User: The target is the ParB-like protein from Bradyrhizobium diazoefficiens: MAQIGTFTRAEDGSYTGTIKTLLLNIKVRFLPTEPSDNEKAPDLRVMAGNVEIGAAWQRTSKENTVYHSVKLDDPSFPAPIYANLVAVDDGYALVWSR

The starting nanobody, numbered sequentially along its chain, is: QVQLQESGGGLVQSGGSLRLSCAASRNVIKMLTVGWYRQAPGNQRELVASIDSLLNTDYVDSVKGRFTISRDIAENTVYLQMNSLNPEDTAVYYCKGRVYYGGRFHDYWGKGTQVTVSS

The two are predicted to dock like this:
Amino acid sequence: MAQIGTFTRAEDGSYTGTIKTLLLNIKVRFLPTEPSDNEKAPDLRVMAGNVEIGAAWQRTSKENTVYHSVKLDDPSFPAPIYANLVAVDDGYALVWSR
Amino acid sequence: QVQLQESGGGLVQSGGSLRLSCAASRNVIKMLTVGWYRQAPGNQRELVASIDSLLNTDYVDSVKGRFTISRDIAENTVYLQMNSLNPEDTAVYYCKGRVYYGGRFHDYWGKGTQVTVSS
């Protein structure tokens, strides 16, 4: 697994940070969505400026910790990028999974 | 619209325990920051304990070590376990949920549940 981003969480539940890969160096925001009883609906939208590039779903680990499963999908990507947004000592990390 | 409902209040002797429940829809409770507030007659409503969507908790000093806030997503409920109650804990307890979306905060309040602690 590789860390591809660093984020901070605001009181409103949004996350702000950067995604850095070999080809990406972008400012990104995770924004809460309208609450829904549909368990498949995303909990966060992923924005680069005004462009929606993905979505995230809140999960609870076996160790009873909360994280987000993230799918990044934009026409410029050759394939969707899957990652987890997880708490670390000084904020949040976006961790890519092969 | 999200609605919150408290239950579990009642009359209890000093030193006793109660567990309050705040129930909401299944998918909504996980997105909320939930706070328990209380209001005694003649006083302002005050925050007692909170739990955010990531399970971080906070407590006012007067209840630390006695009250525990927790969340159960499967039951769509936030709990307040109140131990070692004293008469100064007597109040109407309210559950409040907060979420940010659509560019603004959205707040949801329950109707309250009475807790009375006899000496």

All structures and binding outcomes here are computed predictions, not measurements.

The binder's S53, in CDR2, hydrogen-bonds to target R9, and its Y101, in CDR3, lies against target T33, E34 and P35. Is S53→D/Y101→F a gain or a loss for binding?

Advisor: A predicted loss, with no reliable pose from which to read contacts. Aspartate adds a charge and phenylalanine removes a hydroxyl, and either could be responsible. The starting design remains the parent sequence.

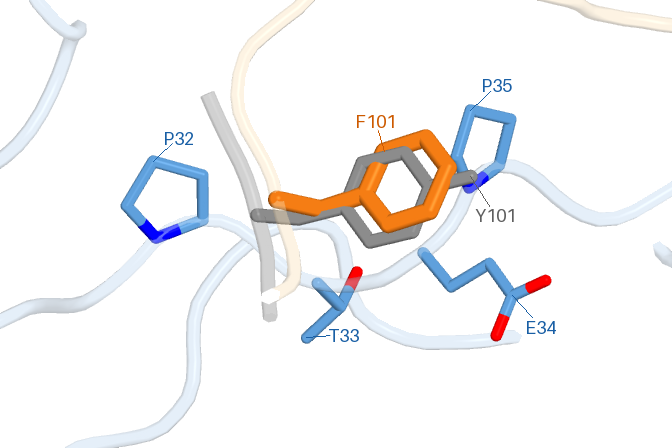
Y101→F beside target P32, T33, E34 and P35, with the old side chain in gray, the new one in orange and target residues in blue. Dashes in these pictures mark polar contacts in a single prediction; a bond that most other predictions lack is treated as absent in the text.

User: I'm thinking about D52→T in CDR2, where the aspartate forms a salt bridge with target R9. Worth it?

Advisor: Probably not; binding is predicted to fall, and the binder's placement becomes uncertain. Threonine can hydrogen-bond but has no negative charge to offer arginine, which suggests the salt bridge matters.

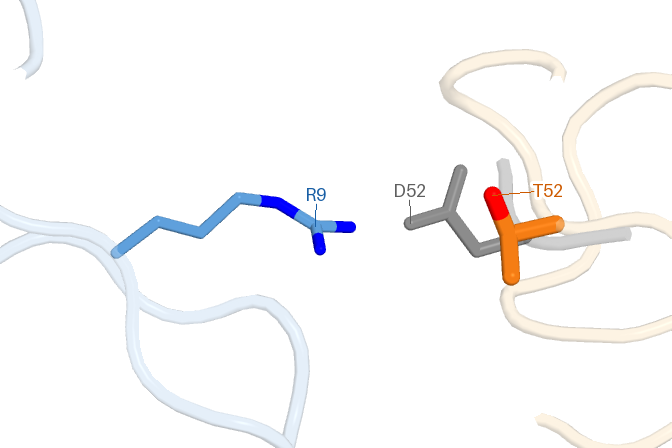
D52→T beside target R9.

User: The binder's R26, in CDR1, only grazes target D37. Should I expect R26→K/D52→Y, which also replaces the partner of target R9, to leave binding intact or change it?

Advisor: Expect a change for the worse. No dependable complex emerges. Lysine keeps the charge at 26 while tyrosine discards it at 52, so the missing salt bridge is the likelier cause, though this pair cannot prove it.

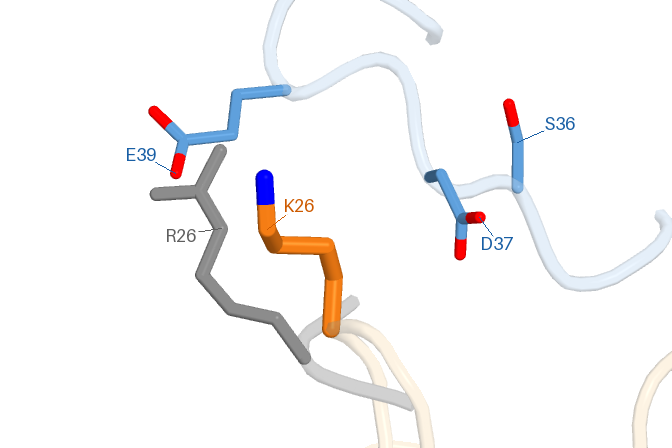
R26→K beside target S36, D37 and E39.

User: In the binder, L54 of CDR2 packs against target R9, V66 and Y92, and Y100 of CDR3 rests on target D12. Tighter or looser after L54→V/Y100→F?

Advisor: Tighter, by prediction. V54 still meets R9 and V66 but no longer Y92, while F100 stays on D12. Valine may fit more compactly, or position 100 may do better without a hydroxyl, but the contacts show no clear cause and neither replacement can take the credit alone. This variant becomes the parent sequence.

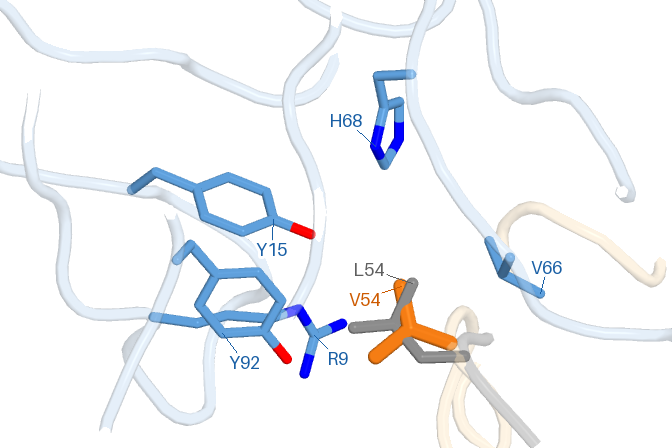
L54→V among target R9, Y15, V66, H68 and Y92.

User: The binder's F100 and F105, both in CDR3, lie against target D12. Would you call F100→R/F105→E a gain or a loss?

Advisor: Seemingly a large loss, with the modelled pose left in doubt. Arginine could in principle pair with D12, but glutamate would repel it, and two aromatic packing surfaces disappear at once. Their separate effects are unknown.

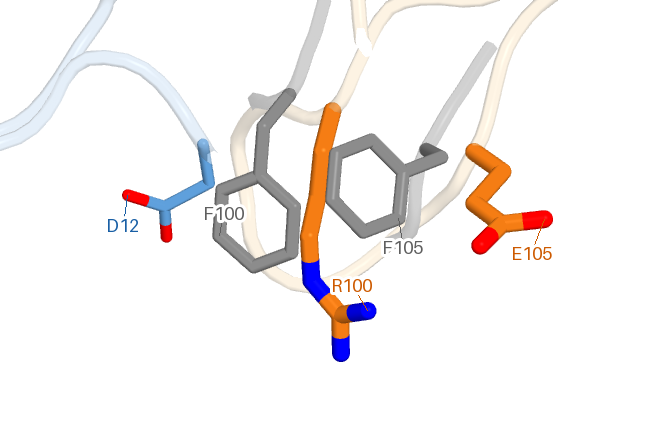
F100→R/F105→E beside target D12.

User: What about V54→L/D58→N in CDR2? The binder's V54 touches target R9 and V66, while its D58 has no lasting contact. Worth it?

Advisor: Probably not; weaker binding is predicted. L54 touches the same two residues and N58 also stays clear of the target, so the contacts don't explain the drop. It fits a preference for valine at 54, but the lost charge at 58 could contribute.

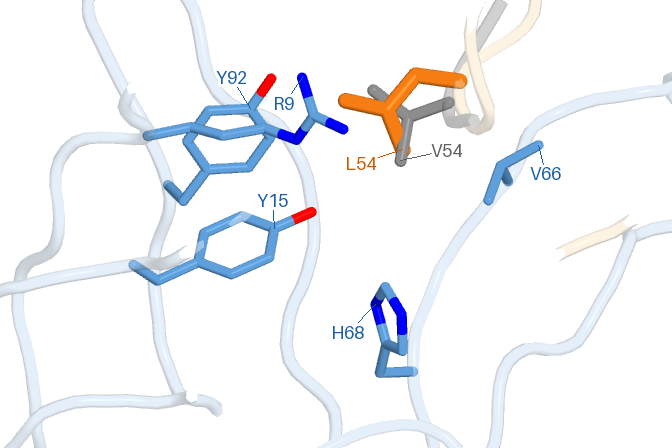
V54→L among target R9, Y15, V66, H68 and Y92.

User: Should I expect D52→W, at the binder's salt bridge to target R9, to preserve binding or change it?

Advisor: Expect it to be much worse, and the binder finds no convincing position. Threonine, tyrosine and tryptophan differ widely in size, but all lack aspartate's charge, which points to the ion pair as the common loss. Tryptophan's bulk may add to the damage.

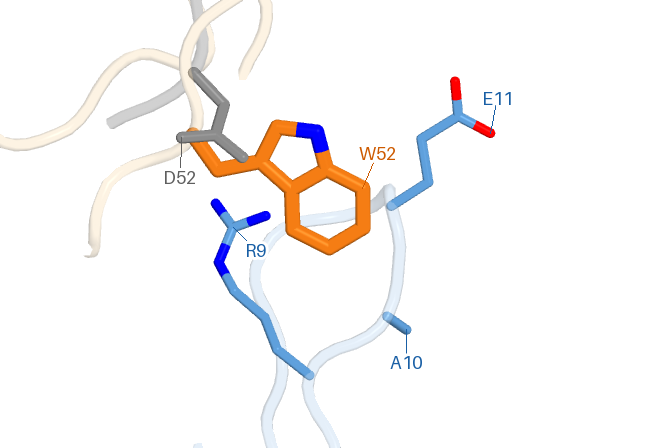
D52→W beside target R9, A10 and E11.

User: Tighter or looser after Y101→R, where the binder's ring covers target T33, E34 and P35?

Advisor: Looser, in the prediction. R101 merely brushes E34. Binder F105 picks up target E11, but CDR1 gives ground: V28 leaves target P35, M31 leaves target D43, and K30 loses a backbone hydrogen bond to target Q58. A complementary charge apparently cannot replace the ring's broad packing.

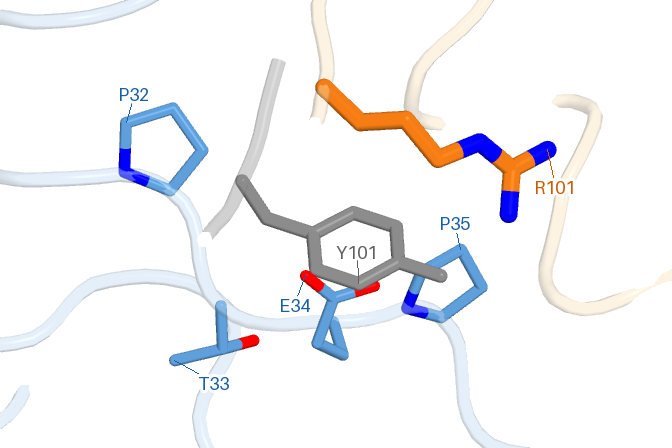
Y101→R beside target P32, T33, E34 and P35.

User: And Y101→N, against that same T33 to P35 stretch of the target: gain or loss?

Advisor: A large predicted loss, without a trustworthy pose. Asparagine can hydrogen-bond, but it is probably too small to cover the loop as tyrosine does.

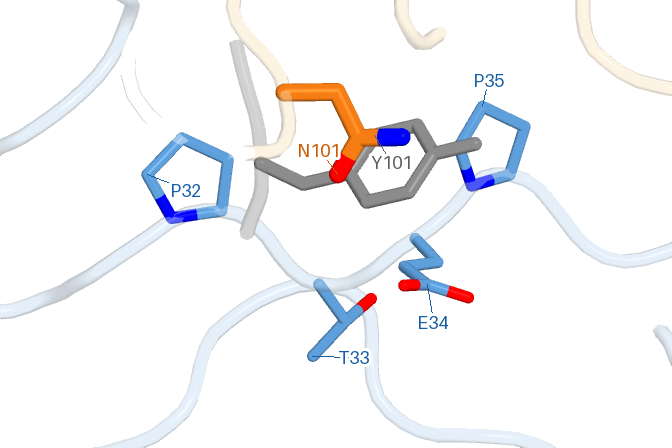
Y101→N beside target P32, T33, E34 and P35.

User: I'm considering N27→D in CDR1, where the binder has a backbone hydrogen bond with target D37. Worth it?

Advisor: Probably not; binding is predicted to fall sharply, and the docking is unresolved. The shape hardly changes, so a plausible cause is the new negative charge near D37, in a loop that also carries the acidic E34.

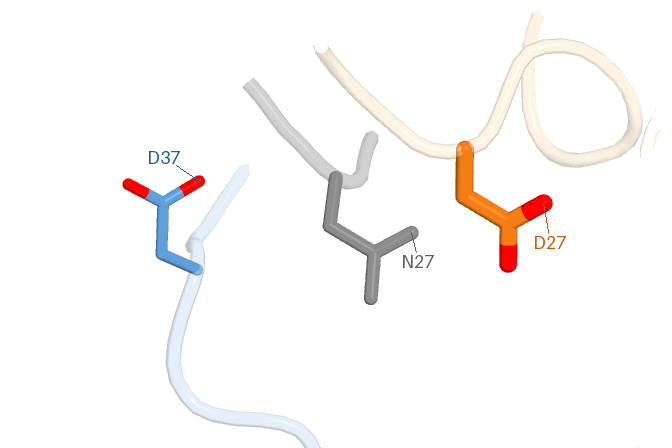
N27→D beside target D37.

User: The binder's V54 sits on target R9 and V66, and its Y101 on target T33 to P35. Should I expect V54→Y/Y101→E to leave binding as it is?

Advisor: No, expect a large change for the worse. There is no credible pose to inspect. Tyrosine may crowd the space that valine fills, and glutamate brings a like charge toward E34, but this variant cannot separate the two.

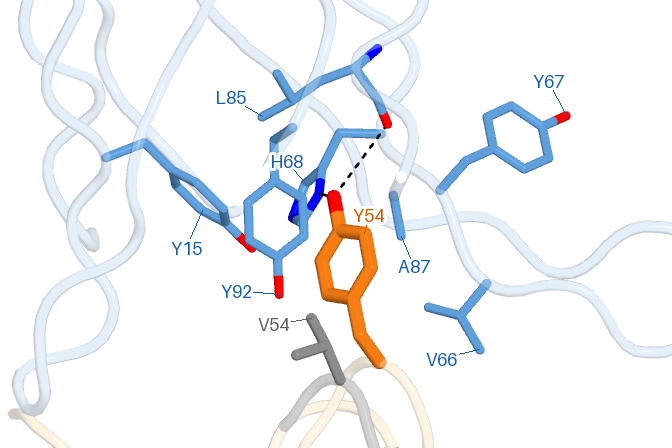
V54→Y among target Y15, V66, Y67, H68, L85, A87 and Y92.

User: In CDR2, S53 hydrogen-bonds to target R9 and has a backbone hydrogen bond with target Q58, while N56 skims target R9 and Y92. Tighter or looser after S53→A/N56→G?

Advisor: Much looser, as modelled, and the arrangement of the complex is unclear. Alanine lacks serine's hydrogen-bonding hydroxyl, and glycine may make the loop floppier. Either or both could be to blame.

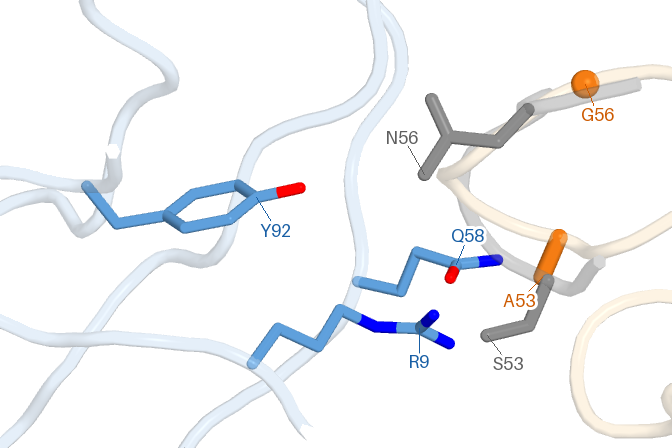
S53→A/N56→G near target R9, Q58 and Y92.

User: The binder's M31, in CDR1, packs against target P35 and D43. Is M31→R a gain or a loss, in your view?

Advisor: A large predicted gain. R31 keeps both packing contacts, forms a salt bridge with D43, and hydrogen-bonds to target T33, including its backbone. Arginine likely suits this spot because its long stem packs as methionine does, while its charged tip engages polar groups that methionine serves poorly. This variant is now the parent sequence.

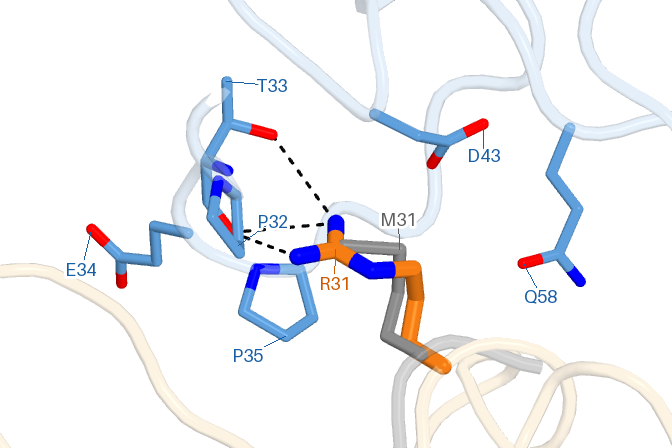
M31→R among target P32, T33, E34, P35, D43 and Q58.

User: Now I'm thinking about S53→G/Y101→N, at the binder's hydrogen bond to target R9 and its packing on target T33 to P35. Worth it?

Advisor: Probably not; a steep fall in binding is predicted. G53 only lightly touches target R9, Q58 and V66, and N101 keeps just P35. In CDR1, N27 loses its bond to target D37, while V28 and R31 stop packing on target S36 and D43, respectively. Binder R98 gains a salt bridge with target E11, which F105 also meets, but that seems poor compensation. Y101→N was already costly alone, so glycine's share is unclear.

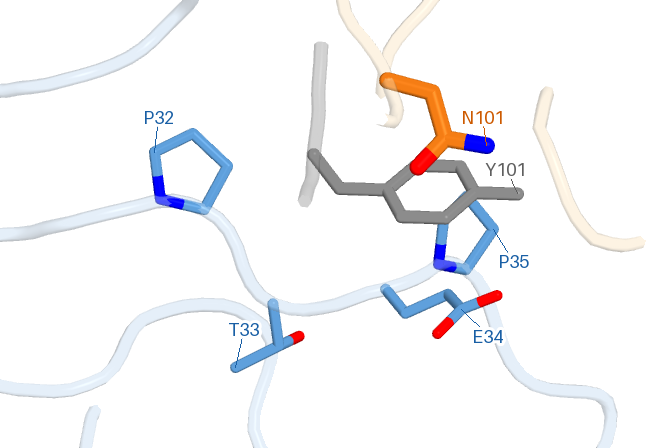
Y101→N beside target P32, T33, E34 and P35.

User: The binder's L55, in CDR2, leans on target V66. Should I expect L55→I to leave binding intact or change it?

Advisor: Expect it to stay about the same. I55 keeps V66 and also reaches target N64, with no evident benefit. Two hydrophobic side chains of equal size seem to serve equally well, and the parent sequence keeps L55.

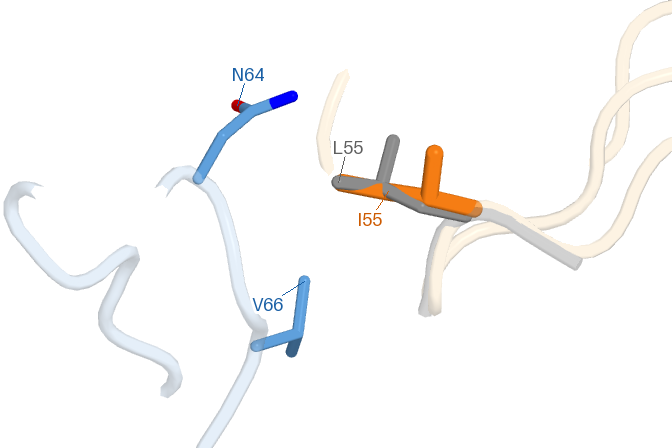
L55→I beside target N64 and V66.

User: Tighter or looser after Y101→E alone, where the binder's tyrosine lies along target T33, E34 and P35?

Advisor: Far looser, by prediction. E101 still touches P35 but sits close to the like charge of E34. Binder N27, V28 and K30 lose contacts with target D37, S36 and Q58, respectively. New ones appear, from binder R71 to target Q58 and from R98 and F105 to target E11, suggesting a shifted binder. Repulsion probably compounds the loss of the ring, since arginine and asparagine also fare poorly here.

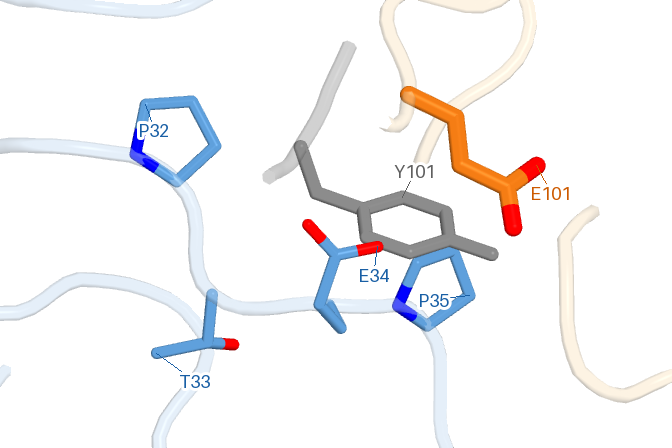
Y101→E beside target P32, T33, E34 and P35.

User: Is V54→A a gain or a loss, given that the binder's valine packs against target R9 and V66?

Advisor: Seemingly a large loss in predicted binding. A54 hardly reaches V66 and no longer packs on R9, and binder V28 comes away from target S36. Alanine probably underfills the site. The variants with leucine or tyrosine also trail valine, hinting at a narrow size preference, though each carries another replacement.

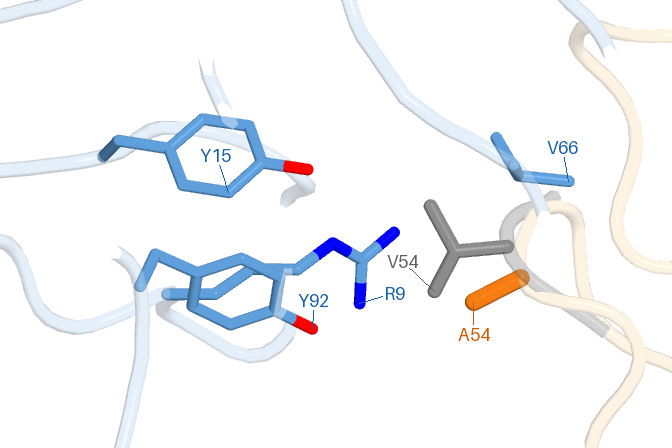
V54→A among target R9, Y15, V66 and Y92.

User: Which design comes out best, and what does this target want from a binder?

Advisor: The best carries M31→R/L54→V/Y100→F. It has a confidently modelled interface and is predicted to bind far better than the starting design.

Its sequence is: QVQLQESGGGLVQSGGSLRLSCAASRNVIKRLTVGWYRQAPGNQRELVASIDSVLNTDYVDSVKGRFTISRDIAENTVYLQMNSLNPEDTAVYYCKGRVFYGGRFHDYWGKGTQVTVSS

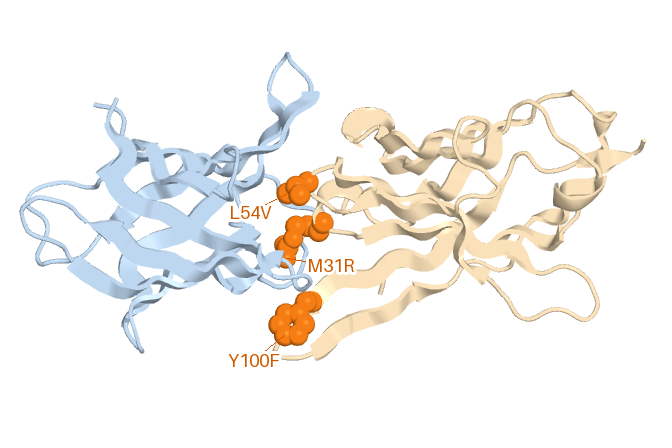
The whole final complex, with the target in pale blue, the binder in pale orange and side chains that differ from the start as orange spheres.

The predictions favor a positively charged CDR1 facing the target's acidic residues. Binder K30 and R31 pair with target D43, and R26 with target D37, while V28 and R31 pack against target P35. Arginine at 31 is the one replacement shown to help on its own.

In CDR2, they favor aspartate at 52 and serine at 53 to hold target R9, although serine is only ever replaced alongside another residue. Target V66 is best met by a compact hydrophobic valine at 54, with leucine or isoleucine at 55.

In CDR3, they favor aromatic rings: tyrosine at 101 across target T33 to P35, and phenylalanines at 100 and 105 against target D12. They argue against losing the charge at 52, shrinking 54 to alanine, exchanging the ring at 101 for a charged or small polar side chain, and placing an acid at 27 or 101, beside the target's own acidic loop.